# Editing an antibody Fv against a PadR family regulator

The target was a PadR family transcriptional regulator from the Terrabacteria group, possibly a single domain of the protein. The modelled site covered a helical surface together with neighbouring strands and loops.

Target sequence: MKGLTELLKGVLEGMILQKISNGETYGYEITKYLNDLGFDEIVEGTVYTILLRVEKKGLVEVEKKKICSRPS

Starting Fv sequences: VH: EVQLVESGGGLVQPGRSLKLSCLASGSTIKNMVMKWIRQAPGKGLEWVASIRPDGDTPYYADTVKGRFTISRDNARNTLYLQMTSLRSEDTALYYCAADDFFTPPEDKEFWGPGTVVTVSS VL: EIVLTQSPTTMAASPGEKVTLNCLASSSVYSITWYQQKSGASPKLWIYGTSNLASGVPNRFSGSGSGTSYSLAISSMEAEDVATYYCLHDRFGRSITFGAGTKLELK

The two are predicted to dock like this:
Amino acid sequence: MKGLTELLKGVLEGMILQKISNGETYGYEITKYLNDLGFDEIVEGTVYTILLRVEKKGLVEVEKKKICSRPS
Amino acid sequence: EVQLVESGGGLVQPGRSLKLSCLASGSTIKNMVMKWIRQAPGKGLEWVASIRPDGDTPYYADTVKGRFTISRDNARNTLYLQMTSLRSEDTALYYCAADDFFTPPEDKEFWGPGTVVTVSS
Amino acid sequence: EIVLTQSPTTMAASPGEKVTLNCLASSSVYSITWYQQKSGASPKLWIYGTSNLASGVPNRFSGSGSGTSYSLAISSMEAEDVATYYCLHDRFGRSITFGAGTKLELK
């Protein structure tokens, strides 16, 4: 099931990056956004793990919990 | 609610070592950004070090890099600061602080009362 | 690399006066955080994300700014507002920079 889990993480990563590209946000707003789209099982912990990964890759900037897109 | 209590401060001579501890209660620190922030007598706040939950990645201010080591023991719910090659400029009240990234941003920071480190001959 | 310069170093205000504290960043940032520290106490989160009041902060406080220039304002000074106020920039624990603080006193 590792391939399916990695595929889900990739889809969620893409959705989170798209949400952030539309403006500054917070982790709880991202979680609510995903839940409102039908991902009711996604909890803040899962979002947090993905945010750490994308921040480490340099795709977003985080300043005191505020998450912003990094310019290309 | 997380409660933080620092310990291990004291009077030490320059060049010596001291290890600070910060015991957390009320919730686990496993998923928090943990920080040491210091304040010299009559002076402002100065960041010392942080440790992030992703792989326990440490970050240091330039003034302490190479001399101080931040670490944590999640089983004991405790944050540490190992200080070596202490200088008089390291004299300060050392605060432990926690930032819970997953809670609403408005009030999810926690601070201890601090522990005093005095580096003097 | 980011340096935060707070001004004035000390300010005195009478009850009811408007107060403005300034924070200048050496290069552009996305947001600034403000702490309040009373004598003998640990700092408290006061304003985050430039303009959001932390829980329990009176509505007479406000934060504003963008780019390099930020401020904390009090619409009507009260005695309980006597404290030192620090601006800071926190890159998610990678680096944290504090201004030197502004000491606000009652005139």

All effects on binding described here, like the structures behind them, were inferred by computation and not observed. A script chose the edits and applied each set to the baseline, the best design up to that point. Numbering runs sequentially along each chain, without an antibody numbering scheme, and binder residues are labelled heavy-chain or light-chain.

## Heavy-chain F102M and E109R

With heavy-chain F102M and E109R, predicted affinity decreased relative to the baseline. These CDR-H3 edits removed an aromatic ring and reversed a charge. Neither this design nor the starting Fv could be placed reliably on the target, so contacts could not explain the result.

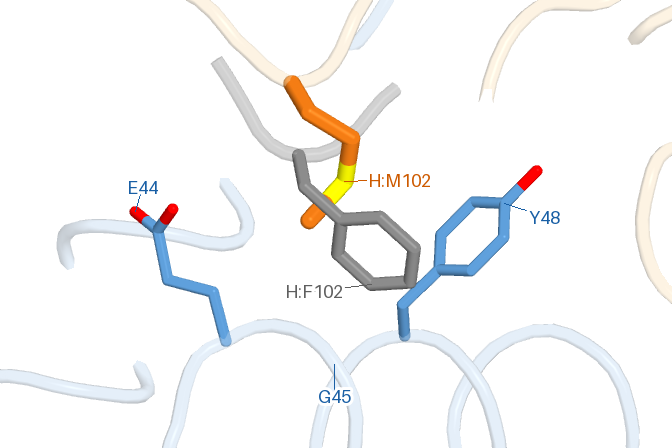
Heavy-chain F102M near target E44, G45 and Y48, with the old side chain in gray, the new one in orange and target residues in blue. The close-ups each come from a single predicted structure, whose polar contacts are dashed; the discussion ignores those that don't recur across predictions.

## Light-chain D90W and R94Y

When the binder carried light-chain D90W and R94Y, its affinity was predicted to fall. Large aromatics replaced charged side chains in CDR-L3, but the binding mode remained uncertain and offered no explanation.

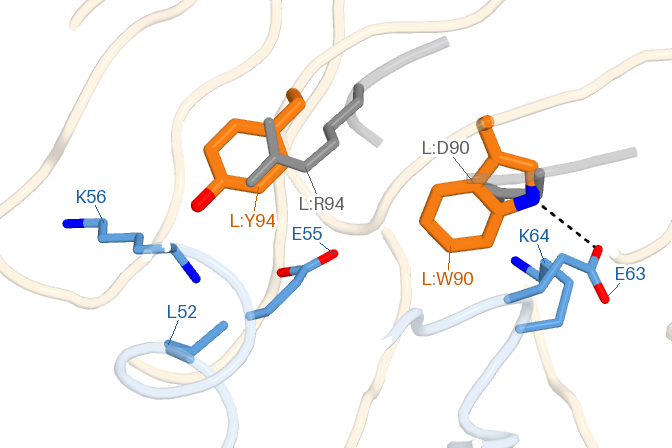
Light-chain D90W and R94Y with target L52, E55, K56, E63 and K64.

## Heavy-chain N31Y and D99E, light-chain Y30K

With heavy-chain N31Y and D99E and light-chain Y30K applied, computed binding went down. The edits spanned CDR-H1, CDR-H3 and CDR-L1, and again there was no dependable interface to interpret. The starting Fv remained the baseline.

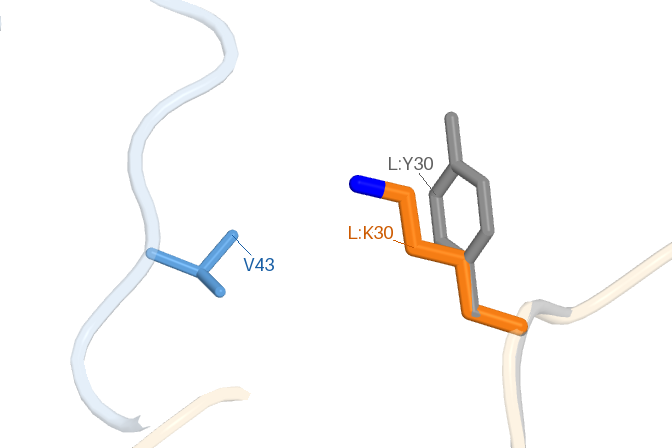
Light-chain Y30K near target V43, with the old binder laid onto the new pose.

## Heavy-chain K108S, light-chain Y30R and R91M

With heavy-chain K108S and light-chain Y30R and R91M, predicted affinity increased greatly, and this design became the baseline. A well-defined complex appeared. Heavy-chain S108 in CDR-H3 lay against target K65 and hydrogen-bonded to it. Light-chain R30 in CDR-L1 formed a salt bridge with target E61, contacted C68 and hydrogen-bonded to the S69 backbone. Light-chain M91 in CDR-L3 only grazed target E55 and V62.

Removing a lysine near target K65 may have relieved repulsion, while the new arginine complemented an acid. No edit was tested alone, so none could take the credit.

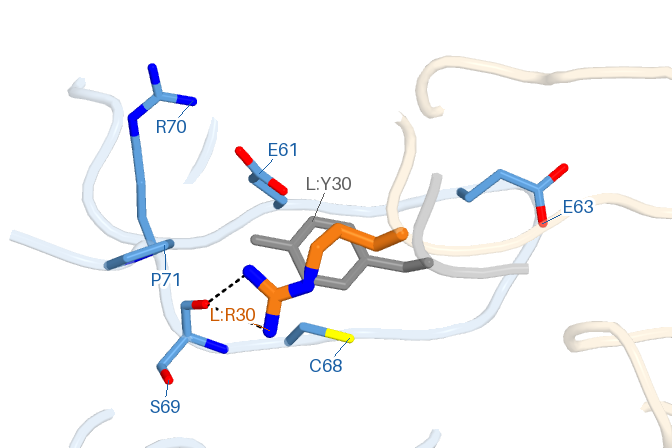
Light-chain Y30R with target E61, E63, C68 and S69.

## Heavy-chain F102Q, light-chain T33M and Y48F

When the binder carried heavy-chain F102Q and light-chain T33M and Y48F, its affinity was predicted to fall sharply. The complex was no longer well defined. In the baseline, heavy-chain F102 had rested on the target helices at G27, E44, V47 and Y48. Light-chain T33 in CDR-L1 had hydrogen-bonded to target E63, and light-chain Y48 in the framework had contacted target Y26. Glutamine lacks a flat nonpolar face and methionine lacks a hydroxyl, so either change could have contributed.

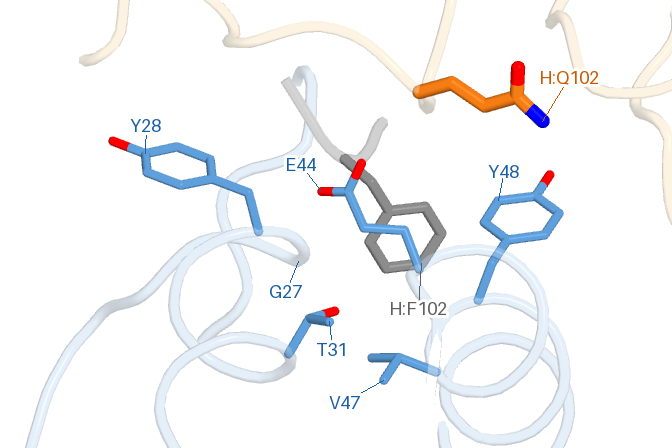
Heavy-chain F102Q with target G27, E44, V47 and Y48.

## Heavy-chain Y59D and F101V, light-chain Y48F

With heavy-chain Y59D and F101V and light-chain Y48F applied, modelled binding went down steeply. Heavy-chain F101 in CDR-H3 had reached target G27, Y48, L51, V62, K65 and I67. Valine kept only target Y48, probably being too short to span helices and strands. Heavy-chain position 59 in CDR-H2 made no lasting contact in either form. Light-chain F48 merely brushed target Y26, and heavy-chain R52 lost its packing against target L52.

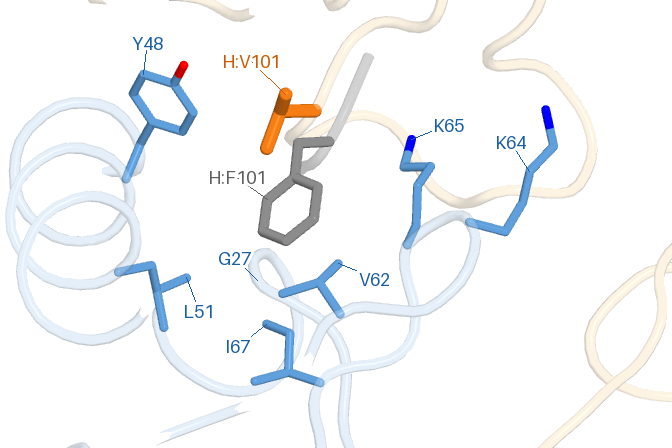
Heavy-chain F101V with target G27, Y48, L51, V62, K65 and I67.

## Heavy-chain P105Y, light-chain D90Y and M91W

With heavy-chain P105Y and light-chain D90Y and M91W, predicted affinity decreased greatly, and the Fv had no reliable placement. Heavy-chain P105 in CDR-H3 had sat against target Y26 and Y28. Light-chain D90 had hydrogen-bonded through its backbone to target E63 and K64, while light-chain M91 had made little contact. The bulky aromatics may have prevented the close approach that backbone pairing requires.

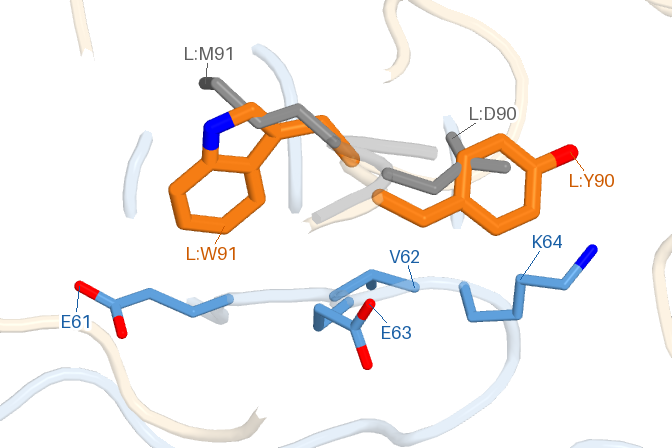
Light-chain D90Y and M91W, laid onto the earlier design's pose, with target E61, V62, E63 and K64.

## Heavy-chain R52I and F101V, light-chain R30N

When the binder carried heavy-chain R52I and F101V and light-chain R30N, its affinity was expected to fall far below the baseline. Heavy-chain I52 in CDR-H2 gave up the arginine's salt bridge to target E55. Light-chain N30 traded the salt bridge with target E61 for a hydrogen bond. Heavy-chain V101 again reached only target Y48, and heavy-chain F102 slipped off target G27 and V47. New contacts, including a salt bridge from heavy-chain D54 to target K56, apparently did not compensate.

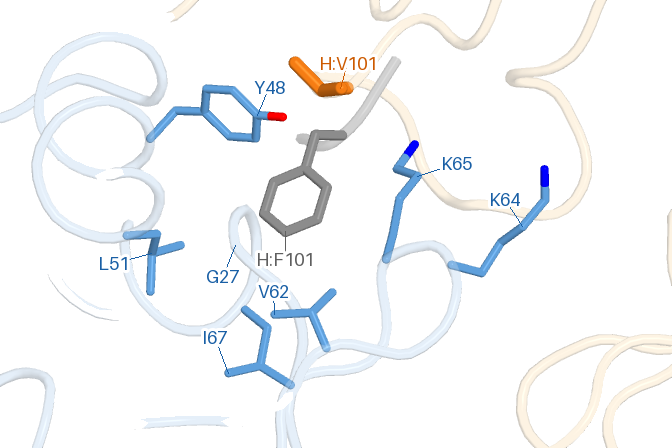
Heavy-chain F101V with target Y48, L51, V62, K64 and K65.

## Heavy-chain P53L and E109D

With heavy-chain P53L and E109D applied, predicted binding went up, and both edits entered the baseline. Heavy-chain L53 in CDR-H2 contacted target Y48 as proline had, and heavy-chain D109 kept the salt bridge to target K64. Light-chain S31 gained a hydrogen bond to target K66, while heavy-chain R52 stopped packing against target L52. Leucine or the shorter acid may have fitted better, but such similar contacts did not settle the cause.

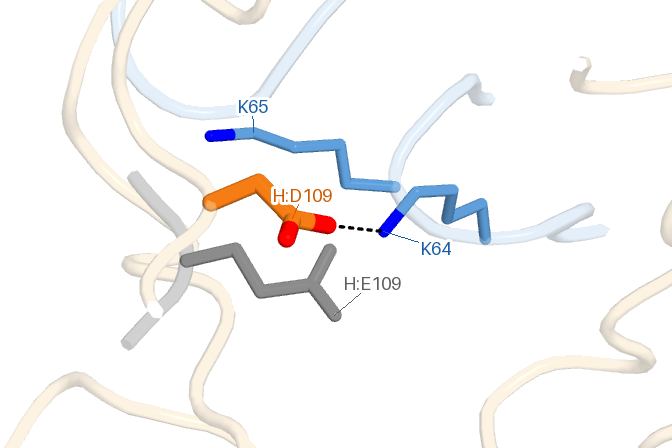
Heavy-chain E109D with target K64 and K65.

## Heavy-chain T103W and S108T, light-chain D90Y

With heavy-chain T103W and S108T and light-chain D90Y, predicted affinity decreased sharply, and the binding mode became uncertain. The heavy-chain T103 backbone and heavy-chain S108 had hydrogen-bonded to target K65, and light-chain D90 had paired with the target K64 backbone. Added bulk may have crowded this target loop. Both designs containing light-chain D90Y lost a defined complex, which cast suspicion on that edit without isolating it.

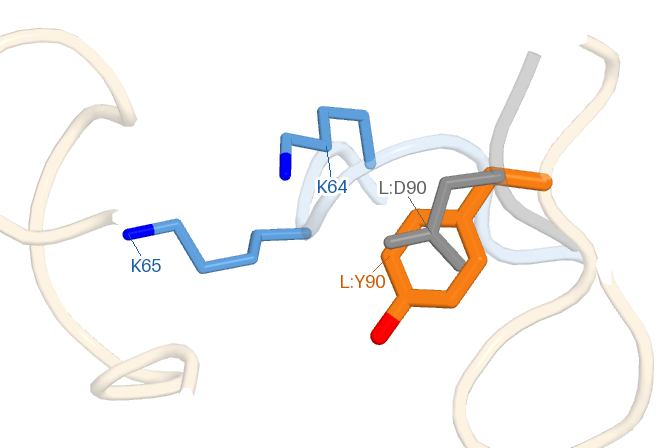
Light-chain D90Y with target K64 and K65.

## Heavy-chain F101L, F102Y and P104L

When the binder carried heavy-chain F101L, F102Y and P104L, its affinity was predicted to fall steeply. Heavy-chain L101 kept target Y48 and made a backbone hydrogen bond to K65, but lost G27 and L51. Heavy-chain Y102 lay on target E44 and G45, having left G27, V47 and Y48. Heavy-chain L104 still contacted target Y28, while heavy-chain D99 lost its salt bridge to target K65. Even conservative replacements of the phenylalanines seemed to disturb how CDR-H3 was seated.

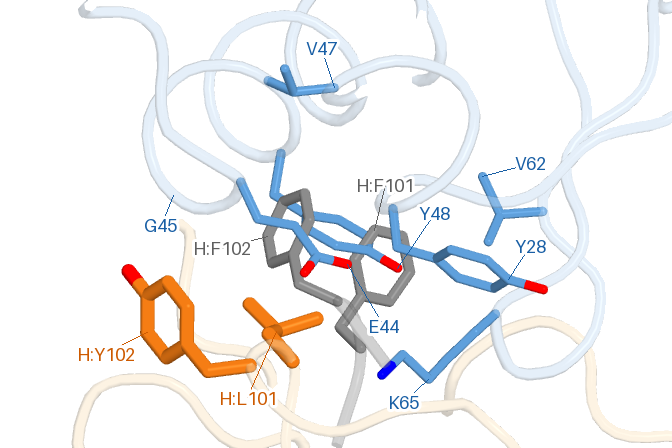
Heavy-chain F101L and F102Y with target E44, G45, V47, Y48 and K65.

## Heavy-chain T103S and D109P, light-chain S31N

With heavy-chain T103S and D109P and light-chain S31N applied, computed binding went down. Heavy-chain S103 added a hydrogen bond to target K65, but heavy-chain P109 could not form the salt bridge to target K64. Light-chain N31 in CDR-L1 rested on target E63 without the serine's hydrogen bonds to E63 and K66. The polar losses probably outweighed the gains.

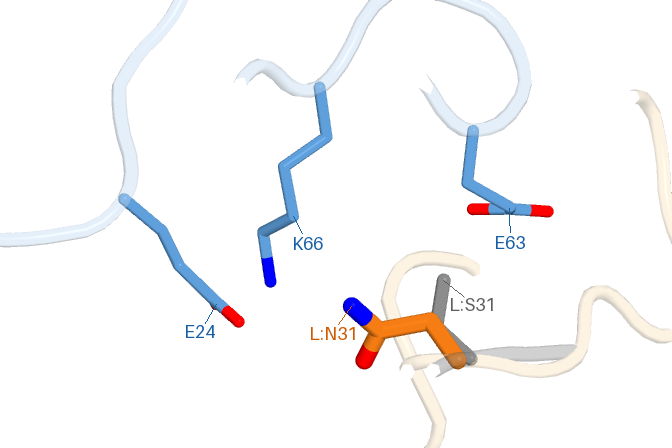
Light-chain S31N with target E24, E63 and K66.

## Heavy-chain T103G and P104K, light-chain R30S

With heavy-chain T103G and P104K and light-chain R30S, predicted affinity increased, and all of these edits were carried forward. Heavy-chain G103 lost the backbone hydrogen bond to target K65, but heavy-chain S108 gained one. Heavy-chain K104 kept contact with target Y28, and heavy-chain D54 picked up target Y48. Light-chain S30 replaced the arginine's salt bridge with a hydrogen bond to target E61, and its backbone bonded to target K66. A more flexible CDR-H3 and a smaller CDR-L1 side chain may together have improved the fit.

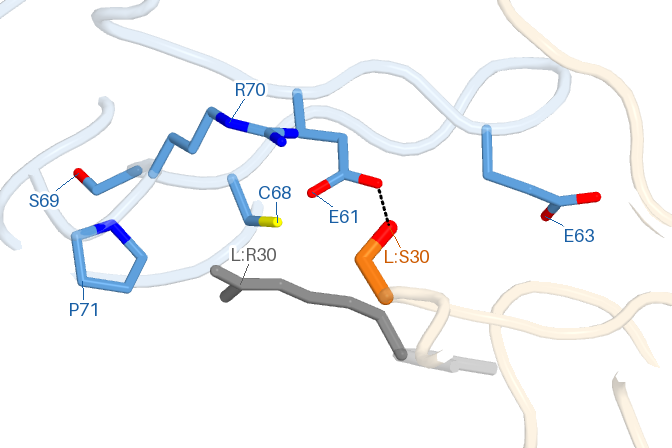
Light-chain R30S with target E61, E63, C68 and S69.

## Light-chain Y48N, G49Y and F92Y

When the binder carried light-chain Y48N, G49Y and F92Y, its affinity was predicted to fall greatly. Light-chain F92 in CDR-L3 had nestled among target Y48, L51, L52, E55 and V62 and paired with the V62 backbone. Tyrosine contacted only target V62 and K64, perhaps because its hydroxyl suited this largely nonpolar patch poorly. Light-chain N48 lost target Y26. Light-chain Y49 in CDR-L2 packed against target Y26, K64 and K66, but heavy-chain D99 lost its salt bridge to target K64.

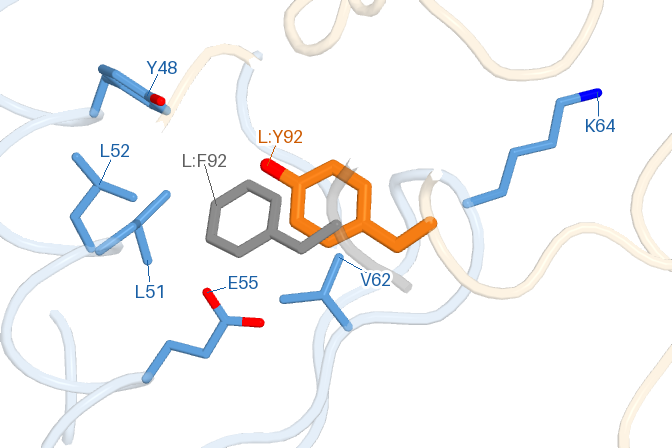
Light-chain F92Y with target Y48, L51, L52, E55, V62 and K64.

## Heavy-chain G103K, light-chain S30Y

With heavy-chain G103K and light-chain S30Y applied, modelled binding went down sharply. Heavy-chain K103, like glycine, only skimmed target Y28. Light-chain Y30 lay against target E61, C68 and P71 but lacked the serine's hydrogen bonds. Heavy-chain D54 lost target Y48 and L52, and heavy-chain F101 lost target V62, suggesting a wider shift of the interface.

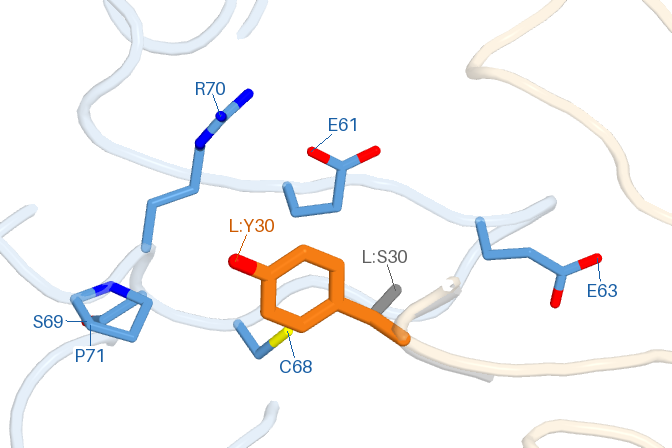
Light-chain S30Y with target E61, C68 and P71.

## The best design and what the target favored

The best design combined heavy-chain P53L, T103G, P104K, K108S and E109D with light-chain Y30S and R91M. Its predicted binding was far stronger than that of the starting Fv, and its interface was modelled with confidence.

Best design sequences: VH: EVQLVESGGGLVQPGRSLKLSCLASGSTIKNMVMKWIRQAPGKGLEWVASIRLDGDTPYYADTVKGRFTISRDNARNTLYLQMTSLRSEDTALYYCAADDFFGKPEDSDFWGPGTVVTVSS VL: EIVLTQSPTTMAASPGEKVTLNCLASSSVSSITWYQQKSGASPKLWIYGTSNLASGVPNRFSGSGSGTSYSLAISSMEAEDVATYYCLHDMFGRSITFGAGTKLELK

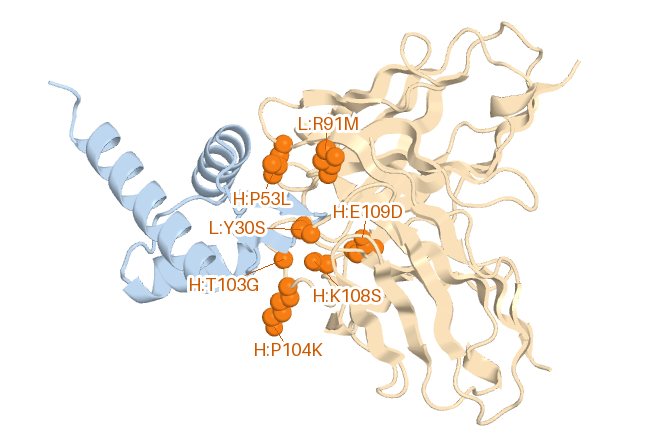
The whole final complex, with the target in pale blue, the binder in pale orange and side chains that differ from the start as orange spheres.

The predictions favored phenylalanine at heavy-chain 101 and 102 and light-chain 92, covering the largely nonpolar target surface around Y48, L51 and V62. Heavy-chain L53 bordered this patch, while heavy-chain P105 and light-chain Y48 covered target Y26.

Along target E61 to K66, they favored short polar side chains. Heavy-chain D99 and D109 supplied negative charge beside target K64 and K65, supported by hydrogen bonds from heavy-chain S108. Light-chain S30, S31 and T33 offered hydroxyls to target E61 and E63, and light-chain D90 paired with the target backbone. Light-chain R94 added a salt bridge to target E55 on the helix.

The predictions disfavored designs that shrank the phenylalanines or made them more polar, removed the acid at heavy-chain 109, or put bulky residues at light-chain 90 or heavy-chain 103. Because the edits always came in groups, each of these single-position preferences remained an inference.